# Fitting a nanobody to an acidic, partly greasy site

Acidic side chains are comfortable in water, while hydrophobic ones prefer to be covered, and a binder facing both at once has to bury the second kind without stranding the first. That is the problem posed by this site on a DUF6894 domain-containing protein from Georhizobium profundi. All the structures and binding effects described here are computed, and none has been measured.

Target sequence: MSIPMPRYFFDVIDAAGVHRDQEGQLFPTAQAADDEALIALLDIAREDMPKRRGGSLRIDVRNDQDNSIARKFLEVHQDVIEG

Starting nanobody: QVQLVESGGGLVQAGGSLTLSCVASGRTLSDYAMGWFRQAPGKEREFVAAINWSGSITNYADSVKGRFTISRDDAKNTVYLQMNSLKPEETAVYYCAARSGRSNYISPQFFSYWGQGTQVTVSS

Modelled complex:
Amino acid sequence: MSIPMPRYFFDVIDAAGVHRDQEGQLFPTAQAADDEALIALLDIAREDMPKRRGGSLRIDVRNDQDNSIARKFLEVHQDVIEG
Amino acid sequence: QVQLVESGGGLVQAGGSLTLSCVASGRTLSDYAMGWFRQAPGKEREFVAAINWSGSITNYADSVKGRFTISRDDAKNTVYLQMNSLKPEETAVYYCAARSGRSNYISPQFFSYWGQGTQVTVSS
């Protein structure tokens, strides 16, 4: 009846570099992992980007065969507006 | 903004048990994922366990599954690590870590707040 849930890995790429996920986490489908990667990206950005006043953040989702299956990317730019 | 203070470390014989505590201040933990990491001398910090904001999802390093249990008590603003069947190679400084948010992804690279650590020494 039950099928083992697949494991997915979320690598985080920010200004400090690539932070490879060596543990991973179980999700029932690739779509569930993809959806969760967006939520995770936004949680990290909310905490980190105000401190840096912007920047870029990416999550690469890998499956248990080390294949990249999704990418979530966020970039915030700031223009100075003169009076 | 959140400060984390670990306690409960000490000397224990191999095969023994120890419970670590991490008390948070400055913020309540109700919207935080929490984790435990450890660092042995000369080694990189490694993931041990994590728990999401509600306590409904946990994740463990393969090396500790079945022996370690992470739990949280938000009324006490505290997260725990119960360690059973300890091995000498688990001698390390253990760090509590936190990340705000309600994501169910709780793997190691997301933690942004860290305690100062508590020493666990497992003698053979």

Numbering runs sequentially along each chain, without an antibody scheme. On the target, a helical face mixes Glu36, Asp43, Glu47 and Asp48 with Ile39, Ala40 and Ile44. Nearby are the strand residues Phe10, Val12 and His19, and a loop from Arg20 to Phe27. The nanobody reaches them mostly through its third binding loop, CDR3. Every mutation is in the nanobody, and each mutant is compared with the running best, initially the starting sequence.

## CDR3 between the target's loop and helix

How would you describe the impact of G101N with S107N on binding? Both positions are in CDR3, where Gly101 grazes the target's Asp43 and Ser107 lies lightly against its Asp21 and Glu23 to Gln25.

Prediction: negative, most likely. The mutant cannot be placed reliably on the target, so there are no new contacts to read. Both mutations add bulk, and one removes glycine's flexibility, but either could be responsible.

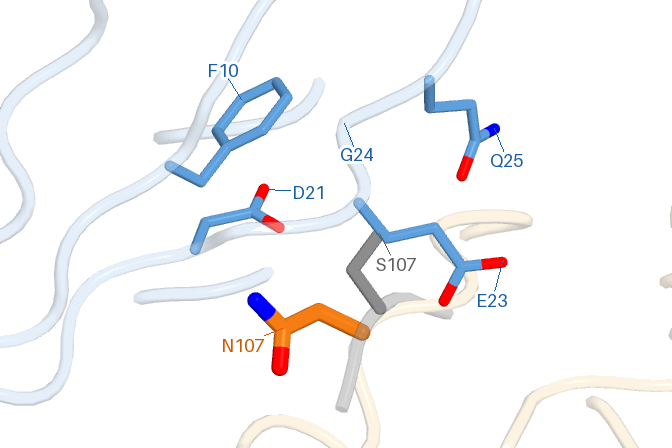
S107N near the target's Asp21, Gly24 and Gln25, with the old side chain in gray, the new one in orange and target residues in blue. Throughout, dashed lines are the polar contacts of just the one model drawn; the description keeps to bonds found in a majority of the models.

What is the verdict on Q109F: tighter, looser or the same binding? Gln109, in CDR3, hydrogen-bonds to the backbone of the target's Phe10 and rests against His19 and Asp21.

Prediction: about the same, and the running best stays. Phe109 keeps only the His19 contact. Ring-to-ring packing may make up for the lost hydrogen bond, or that bond may be worth little.

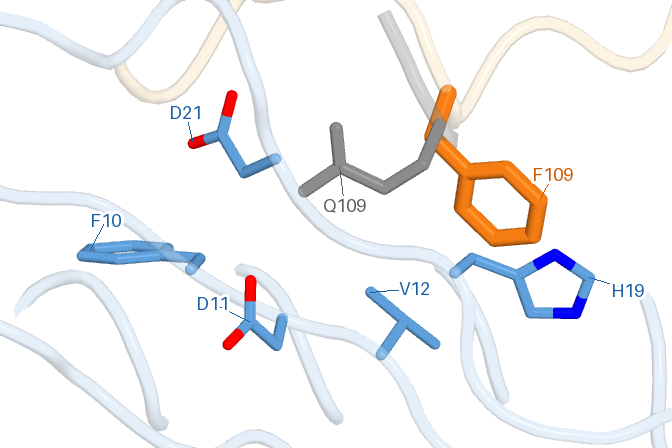
Q109F beside the target's Phe10, His19 and Asp21.

Does R102Y with S103F strengthen, weaken or preserve binding? Both CDR3 residues make backbone hydrogen bonds with the target's Asp43, and Ser103 also bonds to Glu36 and sits against Ile39 and Ala40.

Prediction: weakens, by this estimate. No dependable bound structure emerges. A phenyl ring may be too large so close to the helix, though the simultaneous loss of Arg102's charge prevents a firm assignment.

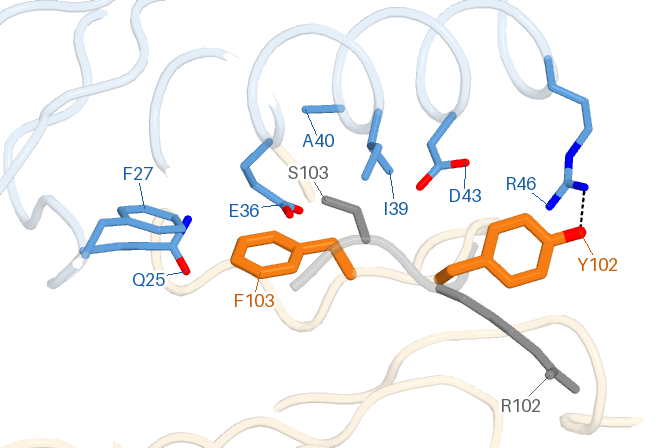
R102Y and S103F by the target's Glu36, Ile39, Ala40 and Asp43.

## The edge at the target's Glu47

Does Y113H sacrifice binding strength? Tyr113, at the end of CDR3, lies against the target's Glu47 and hydrogen-bonds to it.

Prediction: no, strength improves, and this mutant becomes the running best. His113 makes the same contacts with a smaller ring. Elsewhere, the nanobody's Ser107 gains a hydrogen bond to the target's Gln25, and its Phe110 trades contact with Val12 for Asp43. Histidine may let the loop settle differently, but the local contacts alone do not explain the gain.

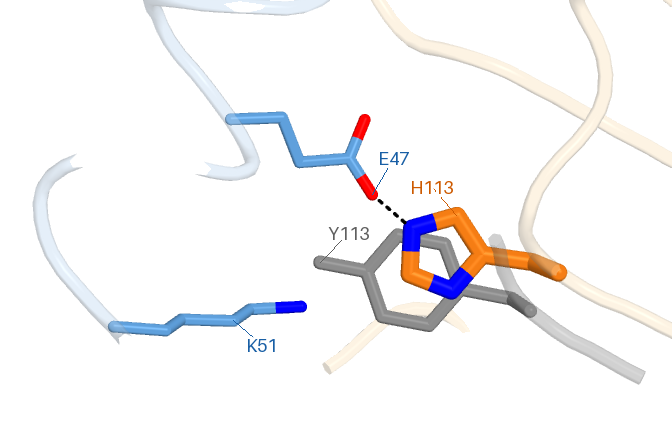
Y113H near the target's Glu47 and Lys51.

What impact does S54I with H113Y have on binding? Ser54, in CDR2, has no lasting contact with the target, while His113 touches and bonds to the target's Glu47.

Prediction: negative, most likely. Ile54 finds no steady partner either, and Tyr113 keeps the Glu47 contacts, but the nanobody's Ser107 loses its bond to Gln25. Since this reverses the previous mutation, tyrosine is the likelier cause, although Ile54 may contribute. His113 stays.

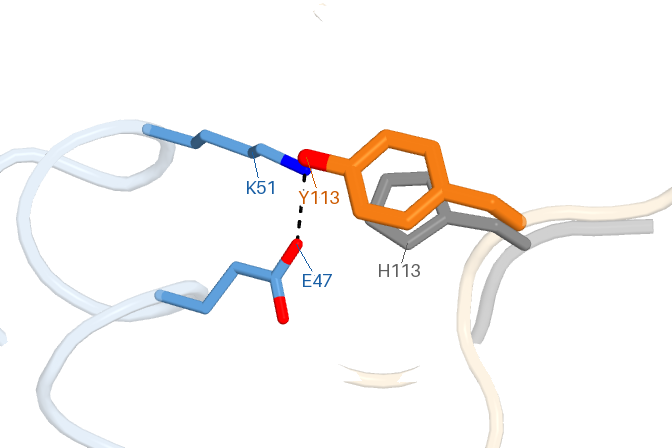
H113Y near the target's Glu47 and Lys51.

## The target's strands and neighboring loop

Is binding tighter, looser or the same with Q109H? In the running best, Gln109 lies along the target's His19, Arg20 and Asp21 and bonds to the Arg20 backbone.

Prediction: about the same, so glutamine stays. His109 touches only His19, and the nanobody's Tyr105 and Ser107 lose hydrogen bonds to the target's loop. Those polar contacts appear to count for little overall.

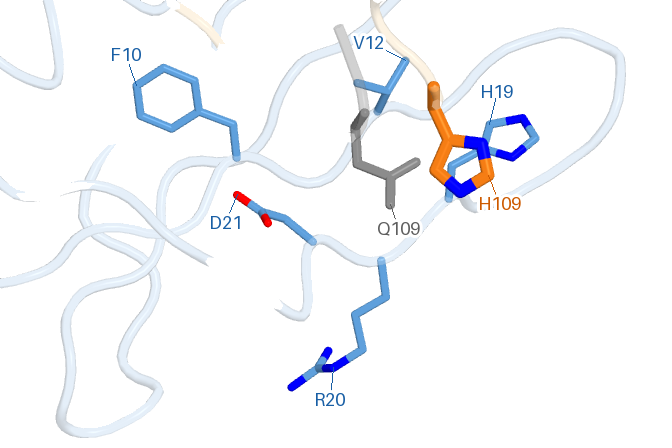
Q109H beside the target's His19, Arg20 and Asp21.

What is your best estimate for S107H: stronger, weaker or preserved binding? Ser107 now hydrogen-bonds to the target's Gln25 and to the backbone of Gly24.

Prediction: weaker. His107 instead contacts Phe10 and Asp21 and bonds to the Phe10 backbone. The nanobody's Tyr105 shifts from Ala40 toward Gln25 and Phe27, and its Gln109 leaves Asp21. The ring seems to win its contacts by displacing its neighbors.

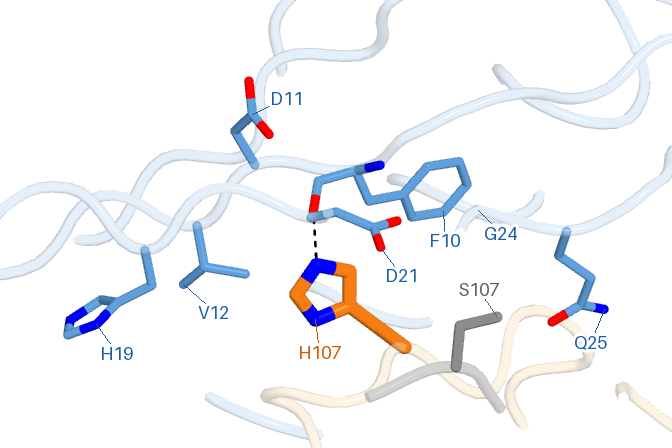
S107H among the target's Phe10, Asp21, Gly24 and Gln25.

## The helical face around the target's Ala40

Does S103A with Y105V cost binding strength? Ser103 touches the target's Ile39 and Ala40 and bonds to Glu36 and Asp43. Tyr105, also in CDR3, contacts Phe10 and Ala40, with a hydrogen bond to Asp21 and a backbone bond to Glu36.

Prediction: no, strength improves greatly, and both mutations join His113 in the running best. Ala103 keeps serine's contacts except the Glu36 bond, and Val105 nestles against Phe10, Glu36 and Ala40. The nanobody's Asn104 gains a bond to Glu36, while its Ser107 loses those to Gly24 and Gln25.

Compact nonpolar side chains probably fit this surface more closely and spare the cost of stripping water from hydroxyl groups. The two mutations arrive together, so neither can claim the gain alone.

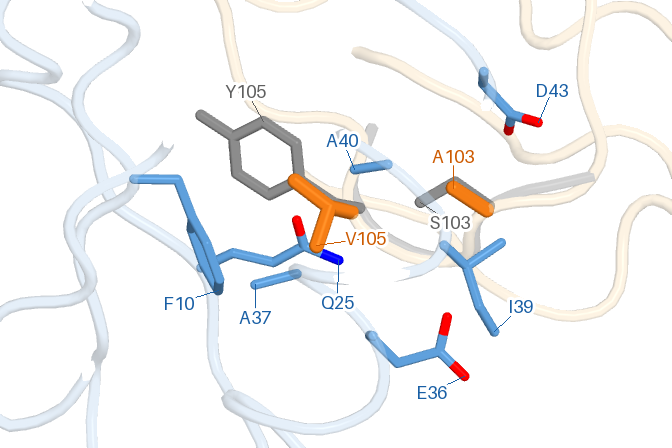
S103A and Y105V against the target's Phe10, Glu36, Ile39 and Ala40.

How would you describe the effect of A103R on binding? Ala103 sits on the target's Ile39 and Ala40, with its backbone bonded to Asp43.

Prediction: strongly negative, most likely. Arg103 retains only the Ile39 contact and forms no salt bridge, despite the nearby acids. The nanobody's Arg102 and Asn104 also lose backbone bonds to the helix, suggesting that the long side chain pushes CDR3 away.

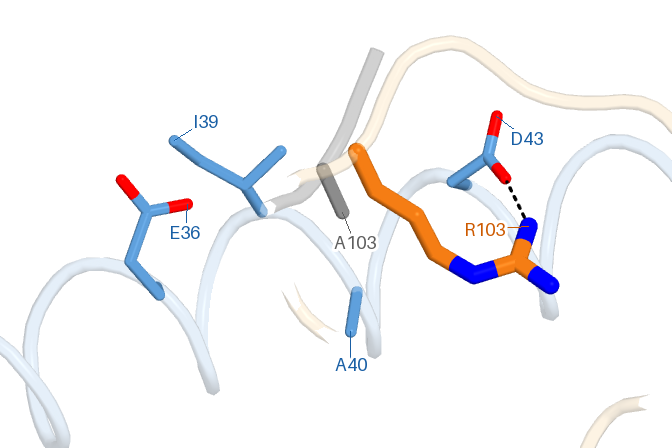
A103R by the target's Glu36, Ile39, Ala40 and Asp43.

And the verdict on A103L: tighter, looser or the same? It replaces the same alanine, whose methyl group meets the target's Ile39 and Ala40.

Prediction: much looser. The bound arrangement becomes too uncertain to interpret. With charged arginine and nonpolar leucine both faring badly, size is the likely constraint, which also fits the earlier mutant containing Phe103.

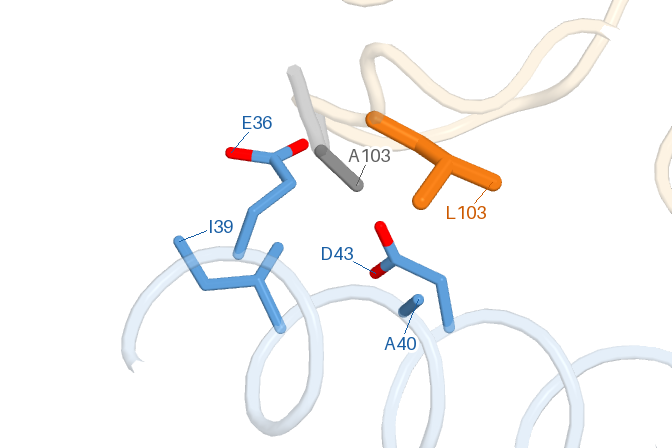
A103L by the target's Ile39, Ala40 and Asp43.

Would S107Y with F110S strengthen, weaken or preserve binding? Ser107 now only skims the target's Phe10, Asp21 and Gln25, while Phe110, in CDR3, covers Ala40, Asp43 and Ile44.

Prediction: weakens it greatly, by this estimate. No convincing placement is found. Tyrosine may crowd position 107, as histidine seems to, and serine cannot cover a hydrophobic patch as phenylalanine does. Their effects cannot be separated.

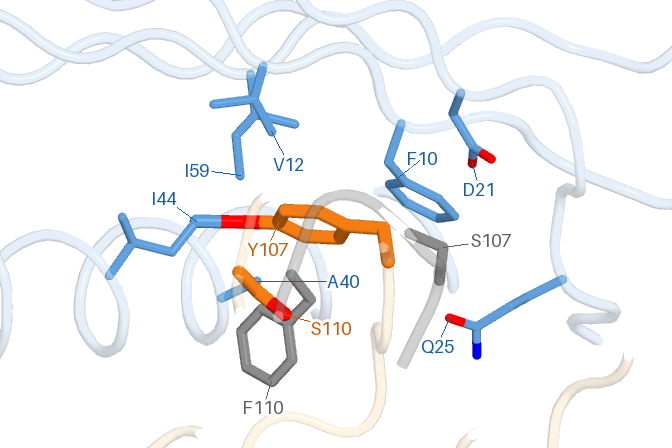
S107Y and F110S near the target's Phe10, Gln25, Ala40 and Ile44.

Does R99F give up binding strength? Arg99, at the start of CDR3, lies against the target's Ile44 and forms salt bridges with Glu47 and Asp48.

Prediction: yes, a great deal is sacrificed. Phe99 contacts Asp43 and Ile44 but cannot pair with the acids. Farther off, the framework's Asp62 loses its salt bridge to the target's Arg7, and the nanobody's Val105 leaves Ala40, though other CDR3 contacts appear. Arginine probably suits this spot because its carbon chain meets Ile44 while its charged tip reaches the acids.

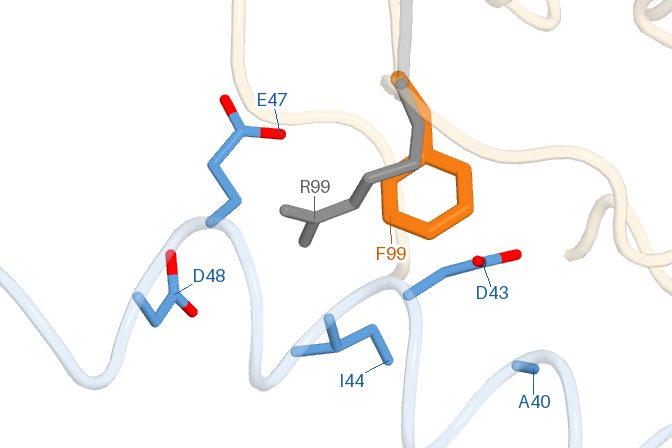
R99F by the target's Ile44, Glu47 and Asp48.

What is the impact of F110R on binding? The ring of Phe110 rests on the target's Ala40, Asp43 and Ile44.

Prediction: strongly negative, most likely. Arg110 keeps the Ile44 contact and forms salt bridges with Asp14 and Asp48. However, the nanobody's Arg99 loses Ile44 and Glu47, and its Asp62 loses Arg7. The new ion pairs apparently cannot repay the lost hydrophobic cover, and the two arginines may compete for the same acidic patch.

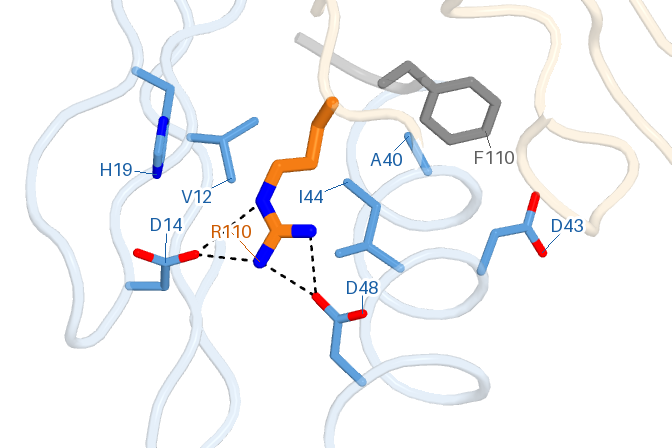
F110R among the target's Asp14, Ile44 and Asp48.

Does V105N leave binding tighter, looser or the same? Val105 fits against the target's Phe10, Glu36 and Ala40.

Prediction: much looser. Asn105 touches the same residues but makes no hydrogen bond to them. The nanobody's Arg99 also swaps its Glu47 and Asp48 salt bridges for Asp43. Asparagine is close to valine in size, so the likely problem is a polar amide left unsatisfied against a largely nonpolar surface.

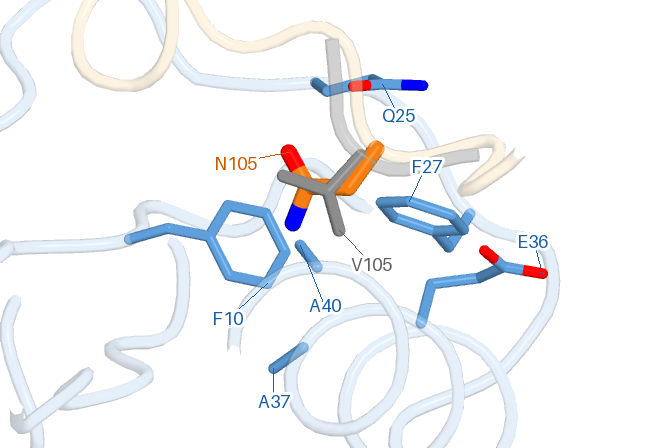
V105N against the target's Phe10, Glu36 and Ala40.

## The rim of the interface

What would you estimate for R102K with Q109W: stronger, weaker or preserved binding? Arg102 bonds through its backbone to the target's Asp43. Gln109 touches Val12 and His19 to Asp21 and bonds to the Arg20 backbone.

Prediction: roughly preserved, and neither mutation is carried forward. Lys102 keeps the backbone bond and the positive charge. Trp109 keeps Val12, His19 and the Arg20 bond. This fits a tolerant position 109, though opposing effects could cancel.

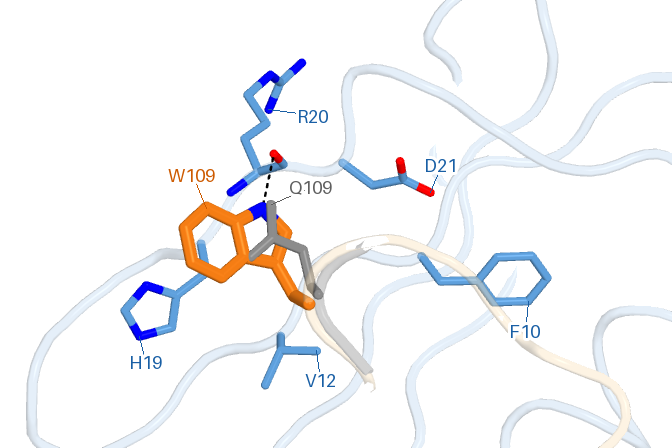
Q109W beside the target's Val12, His19 and Arg20.

Does N59D with S100K sacrifice binding strength? Asn59, in CDR2, bonds to the backbone of the target's Gly24 and contacts Gln25. Ser100, in CDR3, brushes Asp43, Arg46 and Glu47.

Prediction: yes, heavily. Asp59 loses the bond and hardly reaches Gly24, while Lys100 touches Glu47 without forming a salt bridge. The nanobody's Arg99 and Asp62 both lose their salt bridges. Aspartate lacks asparagine's hydrogen-bond donor, and lysine may disturb Arg99, so either could be to blame.

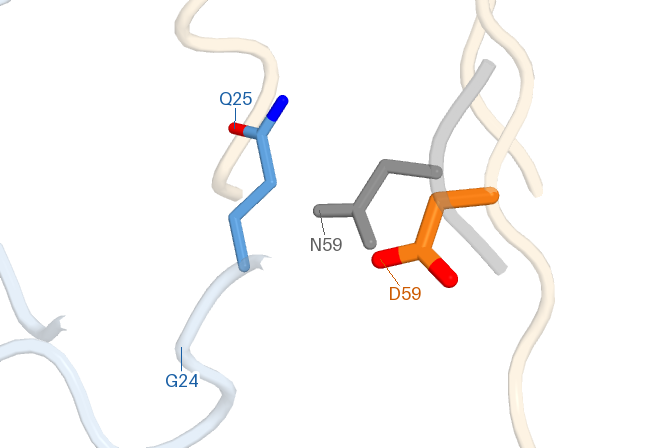
N59D beside the target's Gly24 and Gln25.

## The whole interface

The best design overall carries S103A, Y105V and Y113H. It is predicted to bind far better than the starting nanobody, with a confidently modelled interface.

Final sequence: QVQLVESGGGLVQAGGSLTLSCVASGRTLSDYAMGWFRQAPGKEREFVAAINWSGSITNYADSVKGRFTISRDDAKNTVYLQMNSLKPEETAVYYCAARSGRANVISPQFFSHWGQGTQVTVSS

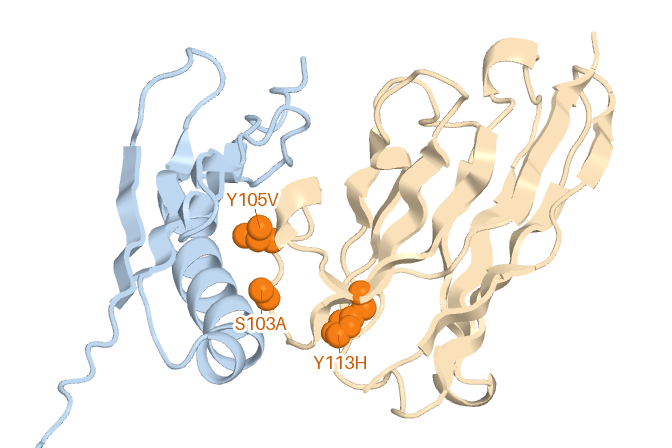
The final complex, with the target in pale blue, the nanobody in pale orange and the side chains that differ from the start as orange spheres.

The predictions favor a CDR3 that lies close to the target's helix. Nanobody position 103 needs a very small side chain against Ile39 and Ala40, and position 105 a compact hydrophobic one against Phe10 and Ala40. Alanine and valine are the best pair tried. Position 110 favors phenylalanine over the target's Ile44, and position 107 does best kept small.

Around that core, the predictions favor Arg99 reaching the target's Glu47 and Asp48, and histidine over tyrosine at 113. The nanobody's Asn104 and the backbone of residues 102 to 106 supply hydrogen bonds, with Asn59 and Asp62 adding contacts outside CDR3. Position 109 tolerates several side chains without a predicted gain.

The things to avoid are bulk at 103 or 107, a polar amide at 105, and removing the charge at 99. Nor do the predictions reward adding positive charge just because the target is acidic: arginine at 103 or 110 is expected to lose more in fit than it gains in attraction.